# Mutating an antibody Fv against a Weeksellaceae UPF0102 protein

The target, UPF0102 protein E4J94_08905 from Weeksellaceae: MSVSYDFGREAEEFAVNYLMEKGYKILARNYFYRKAEIDIIAQLETEIIIIEVKARTSNYISEPETAVNMNKKKLLILAADDFIQKNNFISDVRFDILALLKKQQSWSVKHIINAFNASEI

The starting antibody Fv: VH: QVQLLQGGAGLLKPSETLSLTCAVYGGSLSSYPWSWIRQPPGKGLEWIGEISHSGIAFYNPSLESRISISVDTSKNQVFLRVRFVTAADTAVYFCSGADASTPLRYAFTIWGQGTMVTVSS VL: DIVMTQSPLSLPVTPGEPASISCRSSQSLLRSNGLNLLVWYLQKPGQAPHLLIYLASNRYSGVPGRFSGSGSGTDFTLKISRVEVEDVGVYYCMQDLNDANTFGQGTKLEIK

Predicted starting complex, target first:
């Protein structure tokens, strides 16, 4: 496994624990549908939350942490719709970004709630 | 036995708009996106684009400015439009999808019969 | 775009002999979940393409056992253990990793 693979896996594990501590129920991880991947699908009360995990080792960011390009948004919406229909949910869906910055012994977390919605496409 | 029946066709003049239809008969398609693929005479296959049942489309970047794909779910029909055609758009055009009774999410399992489109020089 | 390169482009074969077709991608088709998003189709003369192999190595329902797919990452192979006359046509590999599917150039299998 590459170093970047191990880092991504570490970041996702941290994200899952962070969300659980905040009261989220984890429904799925690395959910694939066609070309799409959702990092984490969680539930908070009656809402289904689609979480994109963005992890960095430095403060340099070429794009804003809130940025998700249009094709990525399309992919996330497709995968979310597939998950909702397969599991027979009648739930509102929320799309979040969990931005993580790795420090020497900790993670800095920025949880961007409602980073975008399906109406934007 | 699900079938994809293609409509539209013919001889076009340069700069005209190509319009094709693809209709589902004898069953239903899975949630796998509907796709358009073309094949110039004596040449290989070229993916044009795809559309989900919810209307989310992805296009071949080389064609994106000229194409649109739309869906009418009430009629189980998919449409392809290619604007400003040239002789290079002469090809057999196929639509494709996946059978809902044997859902395979990783490939085009059902293909239409193909529609020959000729653009005069 | 991911470029898909097939070899050979023309493959004359005697019935009963094996055949092998190579497909190489310009970037890895191995997704983080361990799946290779590579597909093989056969287009018989005058027909639409039909599915042979998906996810690099899984034979589609109804495809004869003489067909097999292998490979990972950037290098993939379709093998026919004993070619039959009905196997004539053009074989295409396709990648389904990115938002734009791309096909190889095709390999025309003909009987000598």
């Amino acid at each position: 496994m590459s170093v970047s693979y191990d880092f991504g896996r570490e970041a996702e594990e941290f994200a899952v624990n962070y969300l659980m501590e905040k009261g989220y129920k984890i429904l799925a991880r690395n959910y694939f549908y066609r070309k799409a991947e959702i990092d984490i699908i969680a539930q908070l009360e009656t809402e289904i939350i689609i979480i994109e995990v963005k992890a960095r080792t430095s403060n340099y960011i070429s794009e804003p942490e809130t940025a998700v390009n249009m094709n990525k948004k399309k992919l996330l919406i497709l995968a979310a719709d597939d998950f909702i229909q397969k599991n027979n949910f009648i739930s509102d869906v929320r799309f979040d970004i969990l931005a993580l910055l790795k420090k020497q012994q900790s993670w800095s977390v920025k949880h961007i709630i409602n980073a975008f919605n399906a109406s934007e496409i | 036995q699900v079938q994809l029946l293609q409509g539209g066709a013919g001889l076009l003049k340069p700069s005209e708009t190509l319009s094709l239809t693809c209709a589902v008969y004898g069953g239903s398609l899975s949630s796998y996106p509907w796709s358009w693929i073309r094949q110039p005479p004596g040449k290989g296959l070229e993916w044009i684009g795809e559309i989900s049942h919810s209307g989310i489309a992805f296009y071949n970047p080389s064609l994106e400015s000229r194409i649109s794909i739309s869906v009418d779910t009430s009629k189980n029909q998919v449409f392809l439009r290619v604007r400003f055609v040239t002789a290079a758009d002469t090809a057999v055009y196929f639509c494709s999808g996946a059978d809902a009774s044997t859902p395979l999410r990783y490939a085009f399992t059902i293909w239409g019969q193909g529609t020959m489109v000729t653009v005069s020089s | 775009d991911i470029v898909m390169t097939q070899s050979p482009l023309s493959l004359p074969v005697t019935p009963g002999e094996p055949a092998s077709i190579s497909c190489r991608s310009s970037q890895s088709l191995l997704r983080s979940n361990g799946l290779n998003l590579l597909v093989w189709y056969l287009q018989k003369p005058g027909q639409a393409p039909h599915l042979l192999i998906y996810l690099a190595s899984n034979r589609y329902s109804g495809v004869p056992g003489r067909f097999s797919g292998s490979g990972s990452g950037t290098d993939f192979t379709l093998k026919i253990s004993r070619v039959e006359v009905e196997d004539v046509g053009v074989y295409y590999c396709m990648q389904d990793l990115n938002d734009a599917n791309t096909f190889g150039q095709g390999t025309k299998l003909e009987i000598k």

The site combines a strand and loop segment, from Phe32 to Glu37, with a helical surface that includes Asn71, Lys74, Leu75, Ile77 and Leu78. Initially, CDR-H2 rests on the helix, while acidic side chains from both antibody chains pair with Arg34 and Lys35.

Antibody residues are prefixed H: (heavy) or L: (light) and numbered sequentially along each chain; target residues have no prefix. All structures and outcomes are computed, with the predicted interface scored rather than measured. Each trial modifies, and is compared with, the incumbent, the best design so far.

## 1. L:Asn98 to His

Replacing L:Asn98 with His in CDR-L3 raises predicted affinity, and the variant becomes the incumbent. The asparagine makes a backbone hydrogen bond to Lys35, whereas histidine only grazes it. The H:Glu50–Lys35 salt bridge and the L:Asp99–Asn71 hydrogen bond also disappear, so the contacts do not explain the gain.

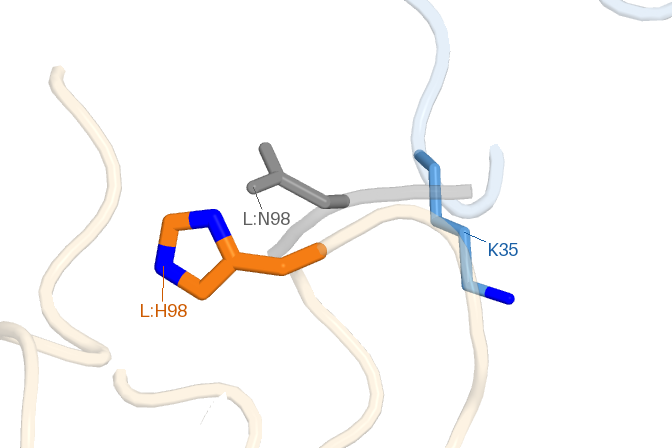
L:Asn98 to His beside Lys35, with the old side chain gray, the new one orange and target residues blue. Each close-up shows one of several predicted models, with close polar atoms joined by dashes; a bond that most other predictions lack is treated as absent in the text.

## 2. H:Glu50 to Asp, L:Leu97 to Ile, L:Asp99 to Ser

With these three mutations the modelled interaction gets weaker, and the incumbent stays. The shorter acid at H:50 pairs with Lys35 instead of Arg34, and H:Ser31 loses its backbone hydrogen bond to Tyr33. L:Ile97 remains peripheral. L:Ser99 keeps the backbone bond to Lys35 and adds packing and a hydrogen bond with Asn71. Reduced charge opposite a basic loop may outweigh those additions, but no mutation is isolated.

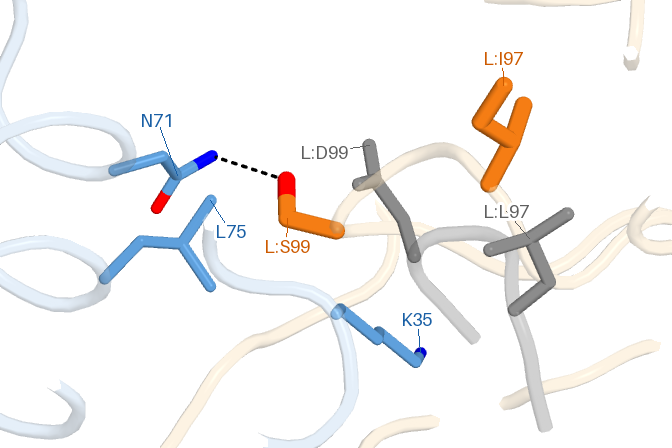
L:Asp99 to Ser and L:Leu97 to Ile, with Lys35, Asn71 and Leu75.

## 3. H:Tyr32 to Arg, H:Glu50 to Gly, H:Ala57 to Ser

This combination is far inferior by the score and is discarded. In the incumbent, H:Tyr32 packs against and hydrogen-bonds to Arg34, H:Glu50 pairs with the same arginine, and the H:Ala57 backbone bonds to Lys74. The variant cannot be placed reliably. Adding a positive charge near Arg34 while removing its acidic partner is a plausible cause.

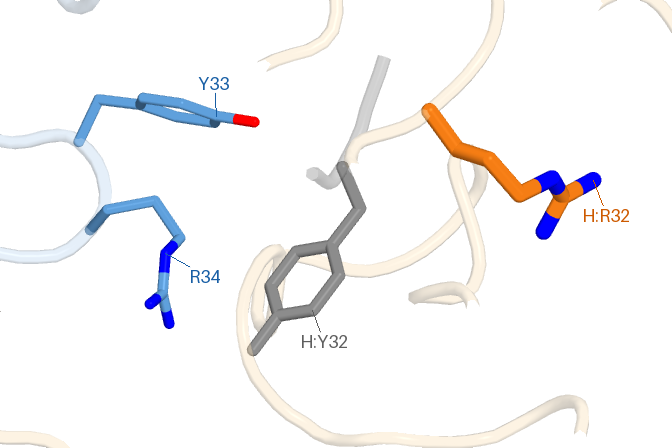
H:Tyr32 to Arg near Tyr33 and Arg34, with the variant laid onto the earlier design's pose.

## 4. H:Ser31 to Asn, L:Asp99 to Asn

Predicted affinity is essentially unchanged by this pair, so the incumbent stands. H:Asn31 preserves the bond to Tyr33, as a backbone interaction allows. L:Asn99 trades a backbone bond to Lys35 for side-chain hydrogen bonding and packing, while H:Arg105 leaves Tyr33. The charge at L:99 appears dispensable, at least in this pairing.

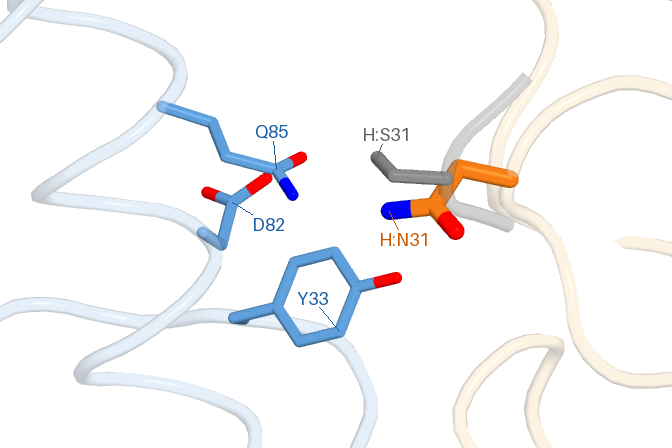
H:Ser31 to Asn, with Tyr33, Asp82 and Gln85.

## 5. H:Ile56 to Lys

The predicted effect of H:Ile56 to Lys is strongly negative, and the mutation is dropped. This CDR-H2 isoleucine lies against Lys74, Ile77, Leu78 and Ile121; with lysine, no dependable pose emerges. Burying a charge on this largely hydrophobic patch, beside a target lysine, is probably costly.

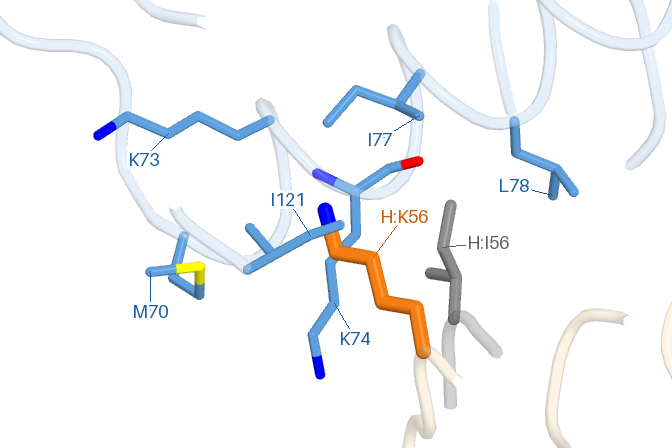
H:Ile56 to Lys laid onto the earlier design's pose, with Lys74, Ile77, Leu78 and Ile121 among the residues drawn.

## 6. H:Ala100 to Glu, H:Leu104 to Gly, L:Asp99 to Pro

Together these strengthen the modelled interaction, and all three enter the incumbent. L:Pro99 packs against Lys35 in place of the former backbone bond. In CDR-H3, H:100 has no persistent contact before or after, while H:Gly104 now brushes Arg34. H:Glu50 regains Lys35 and the H:Arg105 backbone bonds to Arg34, although the H:Ser31 bond to Tyr33 and some packing by H:Tyr32 and H:Arg105 are lost. Glycine may let the loop settle closer, but credit belongs to the set.

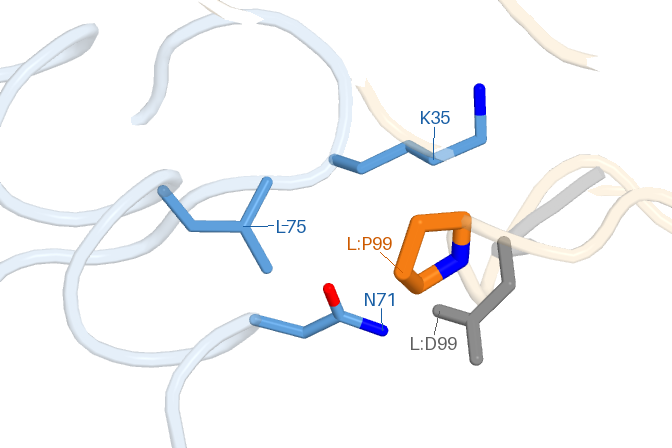
L:Asp99 to Pro, with Lys35, Asn71 and Leu75.

## 7. H:Pro33 to Leu, H:Glu50 to Lys

Predicted affinity falls sharply with this pair, which is rejected. H:Pro33 ordinarily rests on Arg34, and H:Glu50 forms salt bridges with Arg34 and Lys35. The variant's placement is uncertain. Charge reversal would turn attraction into repulsion, though the bulkier leucine could also interfere.

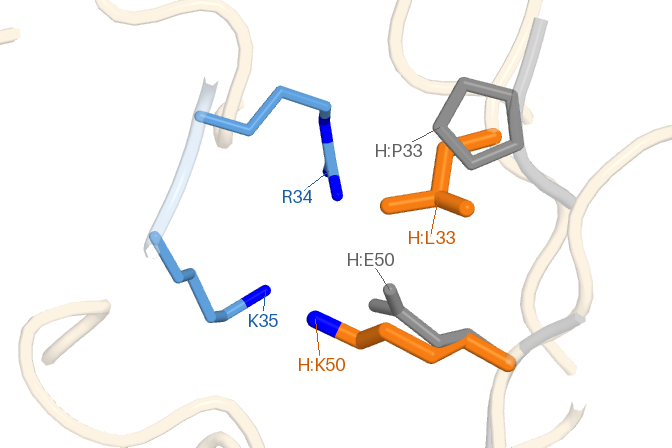
H:Glu50 to Lys and H:Pro33 to Leu near Arg34 and Lys35, laid onto the earlier design's pose.

## 8. L:Ser32 to Asn, L:Asn33 to Val

These neighbouring CDR-L1 mutations have a large negative predicted effect, leaving the incumbent in place. L:Ser32 hydrogen-bonds to Glu37 and L:Asn33 packs against Phe32, but the variant yields no trustworthy complex. A larger residue followed by a β-branched one may distort the loop; their contributions cannot be separated.

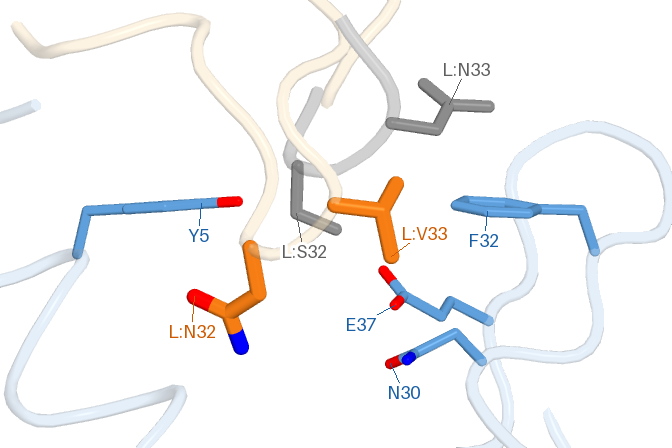
L:Asn33 to Val and L:Ser32 to Asn, with Tyr5, Asn30, Phe32 and Glu37.

## 9. L:Asp96 to Ala

Changing L:Asp96 to Ala weakens the modelled interaction, and the aspartate is retained. Its salt bridge from CDR-L3 to Lys35 gives way to marginal contact. L:Pro99 gains a backbone bond to that lysine, which apparently cannot replace the charge pair.

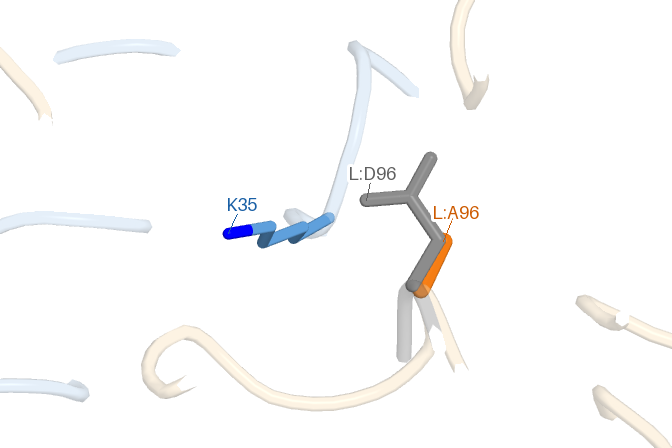
L:Asp96 to Ala beside Lys35.

## 10. H:Phe58 to Leu

H:Phe58 to Leu makes predicted affinity fall steeply and is not kept. The CDR-H2 ring spans Asn71, Lys74, Leu75 and Leu78. Leucine no longer reaches Leu78, and H:Ile56 loses Ile77. Hydrophobicity alone thus seems insufficient: the broad ring probably fills the helical surface and supports neighbouring packing.

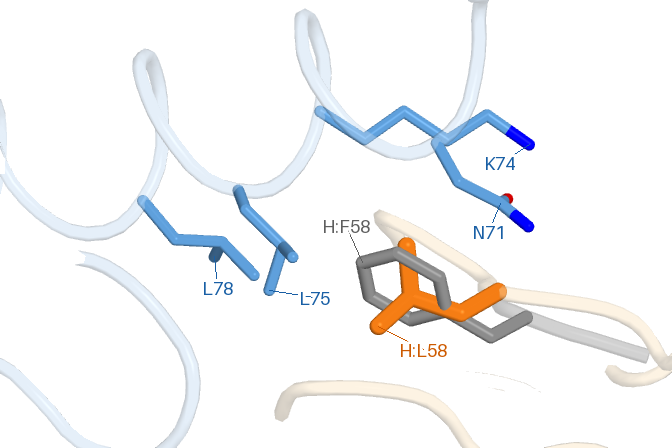
H:Phe58 to Leu, with Asn71, Lys74, Leu75 and Leu78.

## 11. H:Ser52 to Thr, H:Phe58 to Val, L:Arg31 to Trp

By the score this variant is greatly inferior, and the incumbent remains. H:Ser52 only skims Leu78, but H:Phe58 covers the helix, and L:Arg31 packs against Phe32 and Lys35 while hydrogen-bonding to the Arg34 backbone. No reliable pose survives. Valine is smaller than the leucine of trial 10 and could account for the loss, though tryptophan may contribute.

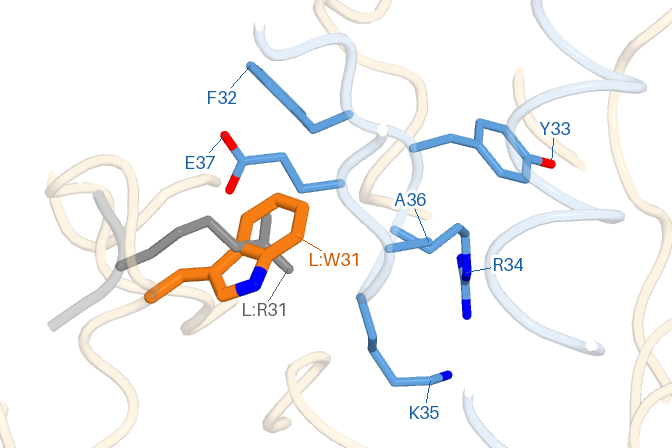
L:Arg31 to Trp, with target residues Phe32 through Glu37.

## 12. L:Arg31 to His, L:Pro99 to Met

The predicted effect of this pair is negative, so neither is adopted. L:His31 keeps Phe32 but loses the Lys35 packing and the bond to the Arg34 backbone. L:Met99 packs against Lys35 much as proline does, while H:Glu50 loses its salt bridge there. Arginine's reach plausibly matters, although it is not tested alone.

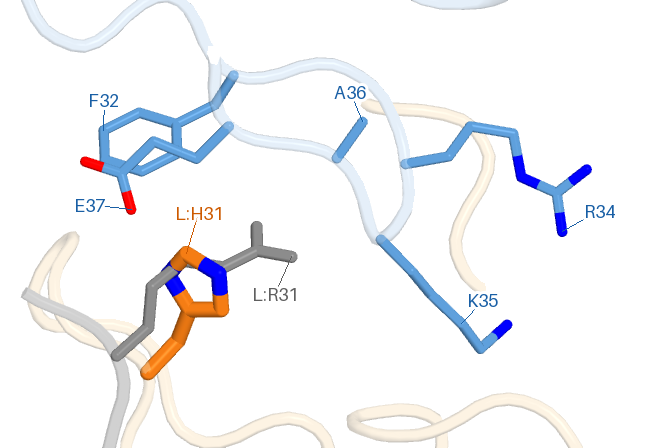
L:Arg31 to His, with Phe32, Arg34, Lys35, Ala36 and Glu37.

## 13. H:Ala57 to Thr

With H:Ala57 to Thr the modelled interaction holds about steady, and the incumbent keeps alanine. Both residues bond to Lys74 through the backbone, which suggests why a modestly larger side chain is tolerated.

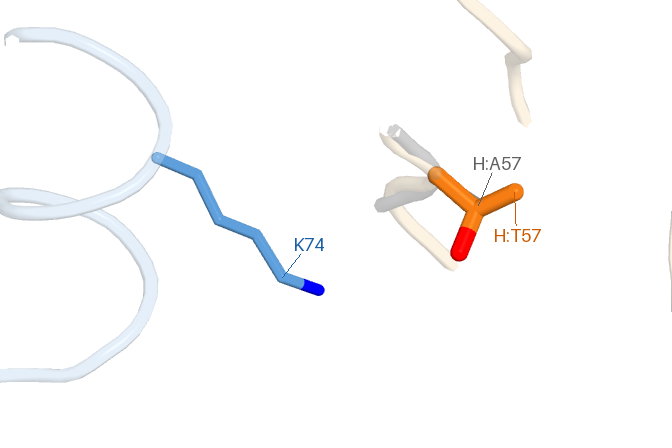
H:Ala57 to Thr beside Lys74.

## 14. H:Asp99 to Glu, L:His98 to Thr

This variant is superior by the score and becomes the incumbent. H:99 in CDR-H3 has no lasting target contact in either form, and L:98 stays at the fringe of Lys35. However, H:Tyr32 now packs against Tyr33, Arg34 and Leu78, while H:Glu50 gives up Arg34. The benefit is probably indirect, with the tyrosine linking the loop and helix, and cannot be assigned to either mutation.

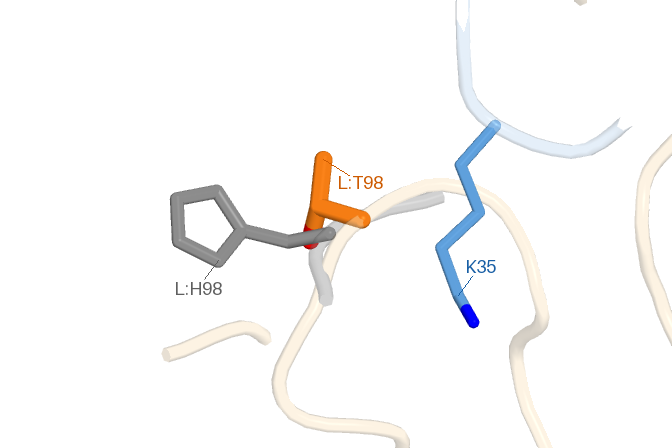
L:His98 to Thr beside Lys35.

## 15. H:Pro33 to Ala, H:Ser101 to Tyr

These mutations make the modelled interaction much weaker and are not carried forward. H:Ala33 still touches Arg34, and H:101 makes no consistent contact as serine or tyrosine. H:Glu100 gains a salt bridge to Lys86 and H:Tyr106 packs against Tyr33 and Arg34, but H:Tyr32 loses its packing on Tyr33, Arg34 and Leu78. The new CDR-H3 contacts seem a poor exchange for that arrangement.

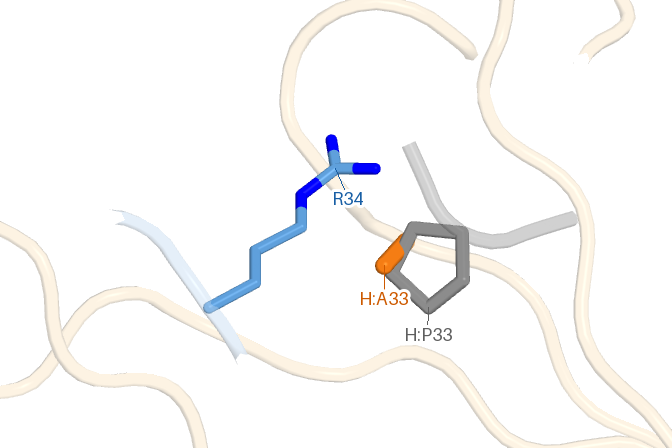
H:Pro33 to Ala beside Arg34.

## What the predictions favor

The best design comes from trial 14 and is far superior to the start by the score, with a confidently modelled interface. It carries H:Asp99 to Glu, H:Ala100 to Glu, H:Leu104 to Gly, L:Asn98 to Thr and L:Asp99 to Pro.

Its sequence: VH: QVQLLQGGAGLLKPSETLSLTCAVYGGSLSSYPWSWIRQPPGKGLEWIGEISHSGIAFYNPSLESRISISVDTSKNQVFLRVRFVTAADTAVYFCSGAEESTPGRYAFTIWGQGTMVTVSS VL: DIVMTQSPLSLPVTPGEPASISCRSSQSLLRSNGLNLLVWYLQKPGQAPHLLIYLASNRYSGVPGRFSGSGSGTDFTLKISRVEVEDVGVYYCMQDLTPANTFGQGTKLEIK

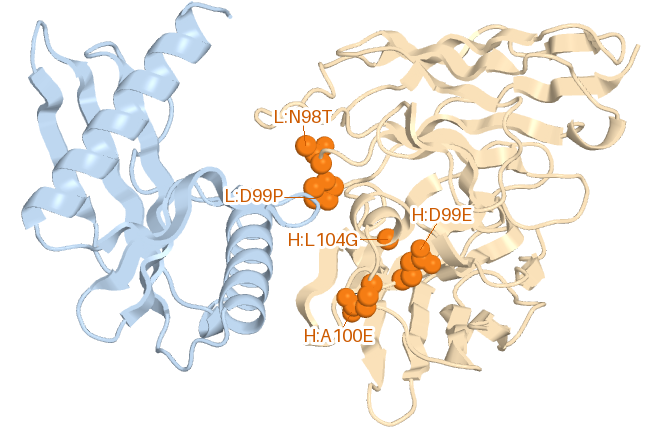
The final complex, with the target pale blue, the binder pale orange and side chains differing from the start as orange spheres.

On the helix, the predictions favor hydrophobic H:Ile56 and aromatic H:Phe58, each supported by a single-mutation trial. Around Lys35 they favor acids: L:Asp96 on direct evidence, and H:Glu50 on evidence from combinations. Combined trials also support keeping H:Tyr32 and H:Pro33 against Arg34, long hydrogen-bonding L:Arg31 beside Phe32, and L:Ser32 and L:Asn33 next to it.

There is more latitude at H:31 and H:57, which interact through the backbone, and predicted gains accompany changes at the margins of CDR-H3 and CDR-L3. The changes to avoid are charge on the hydrophobic patch, a smaller side chain at H:58, and removal or reversal of the acids facing the basic loop.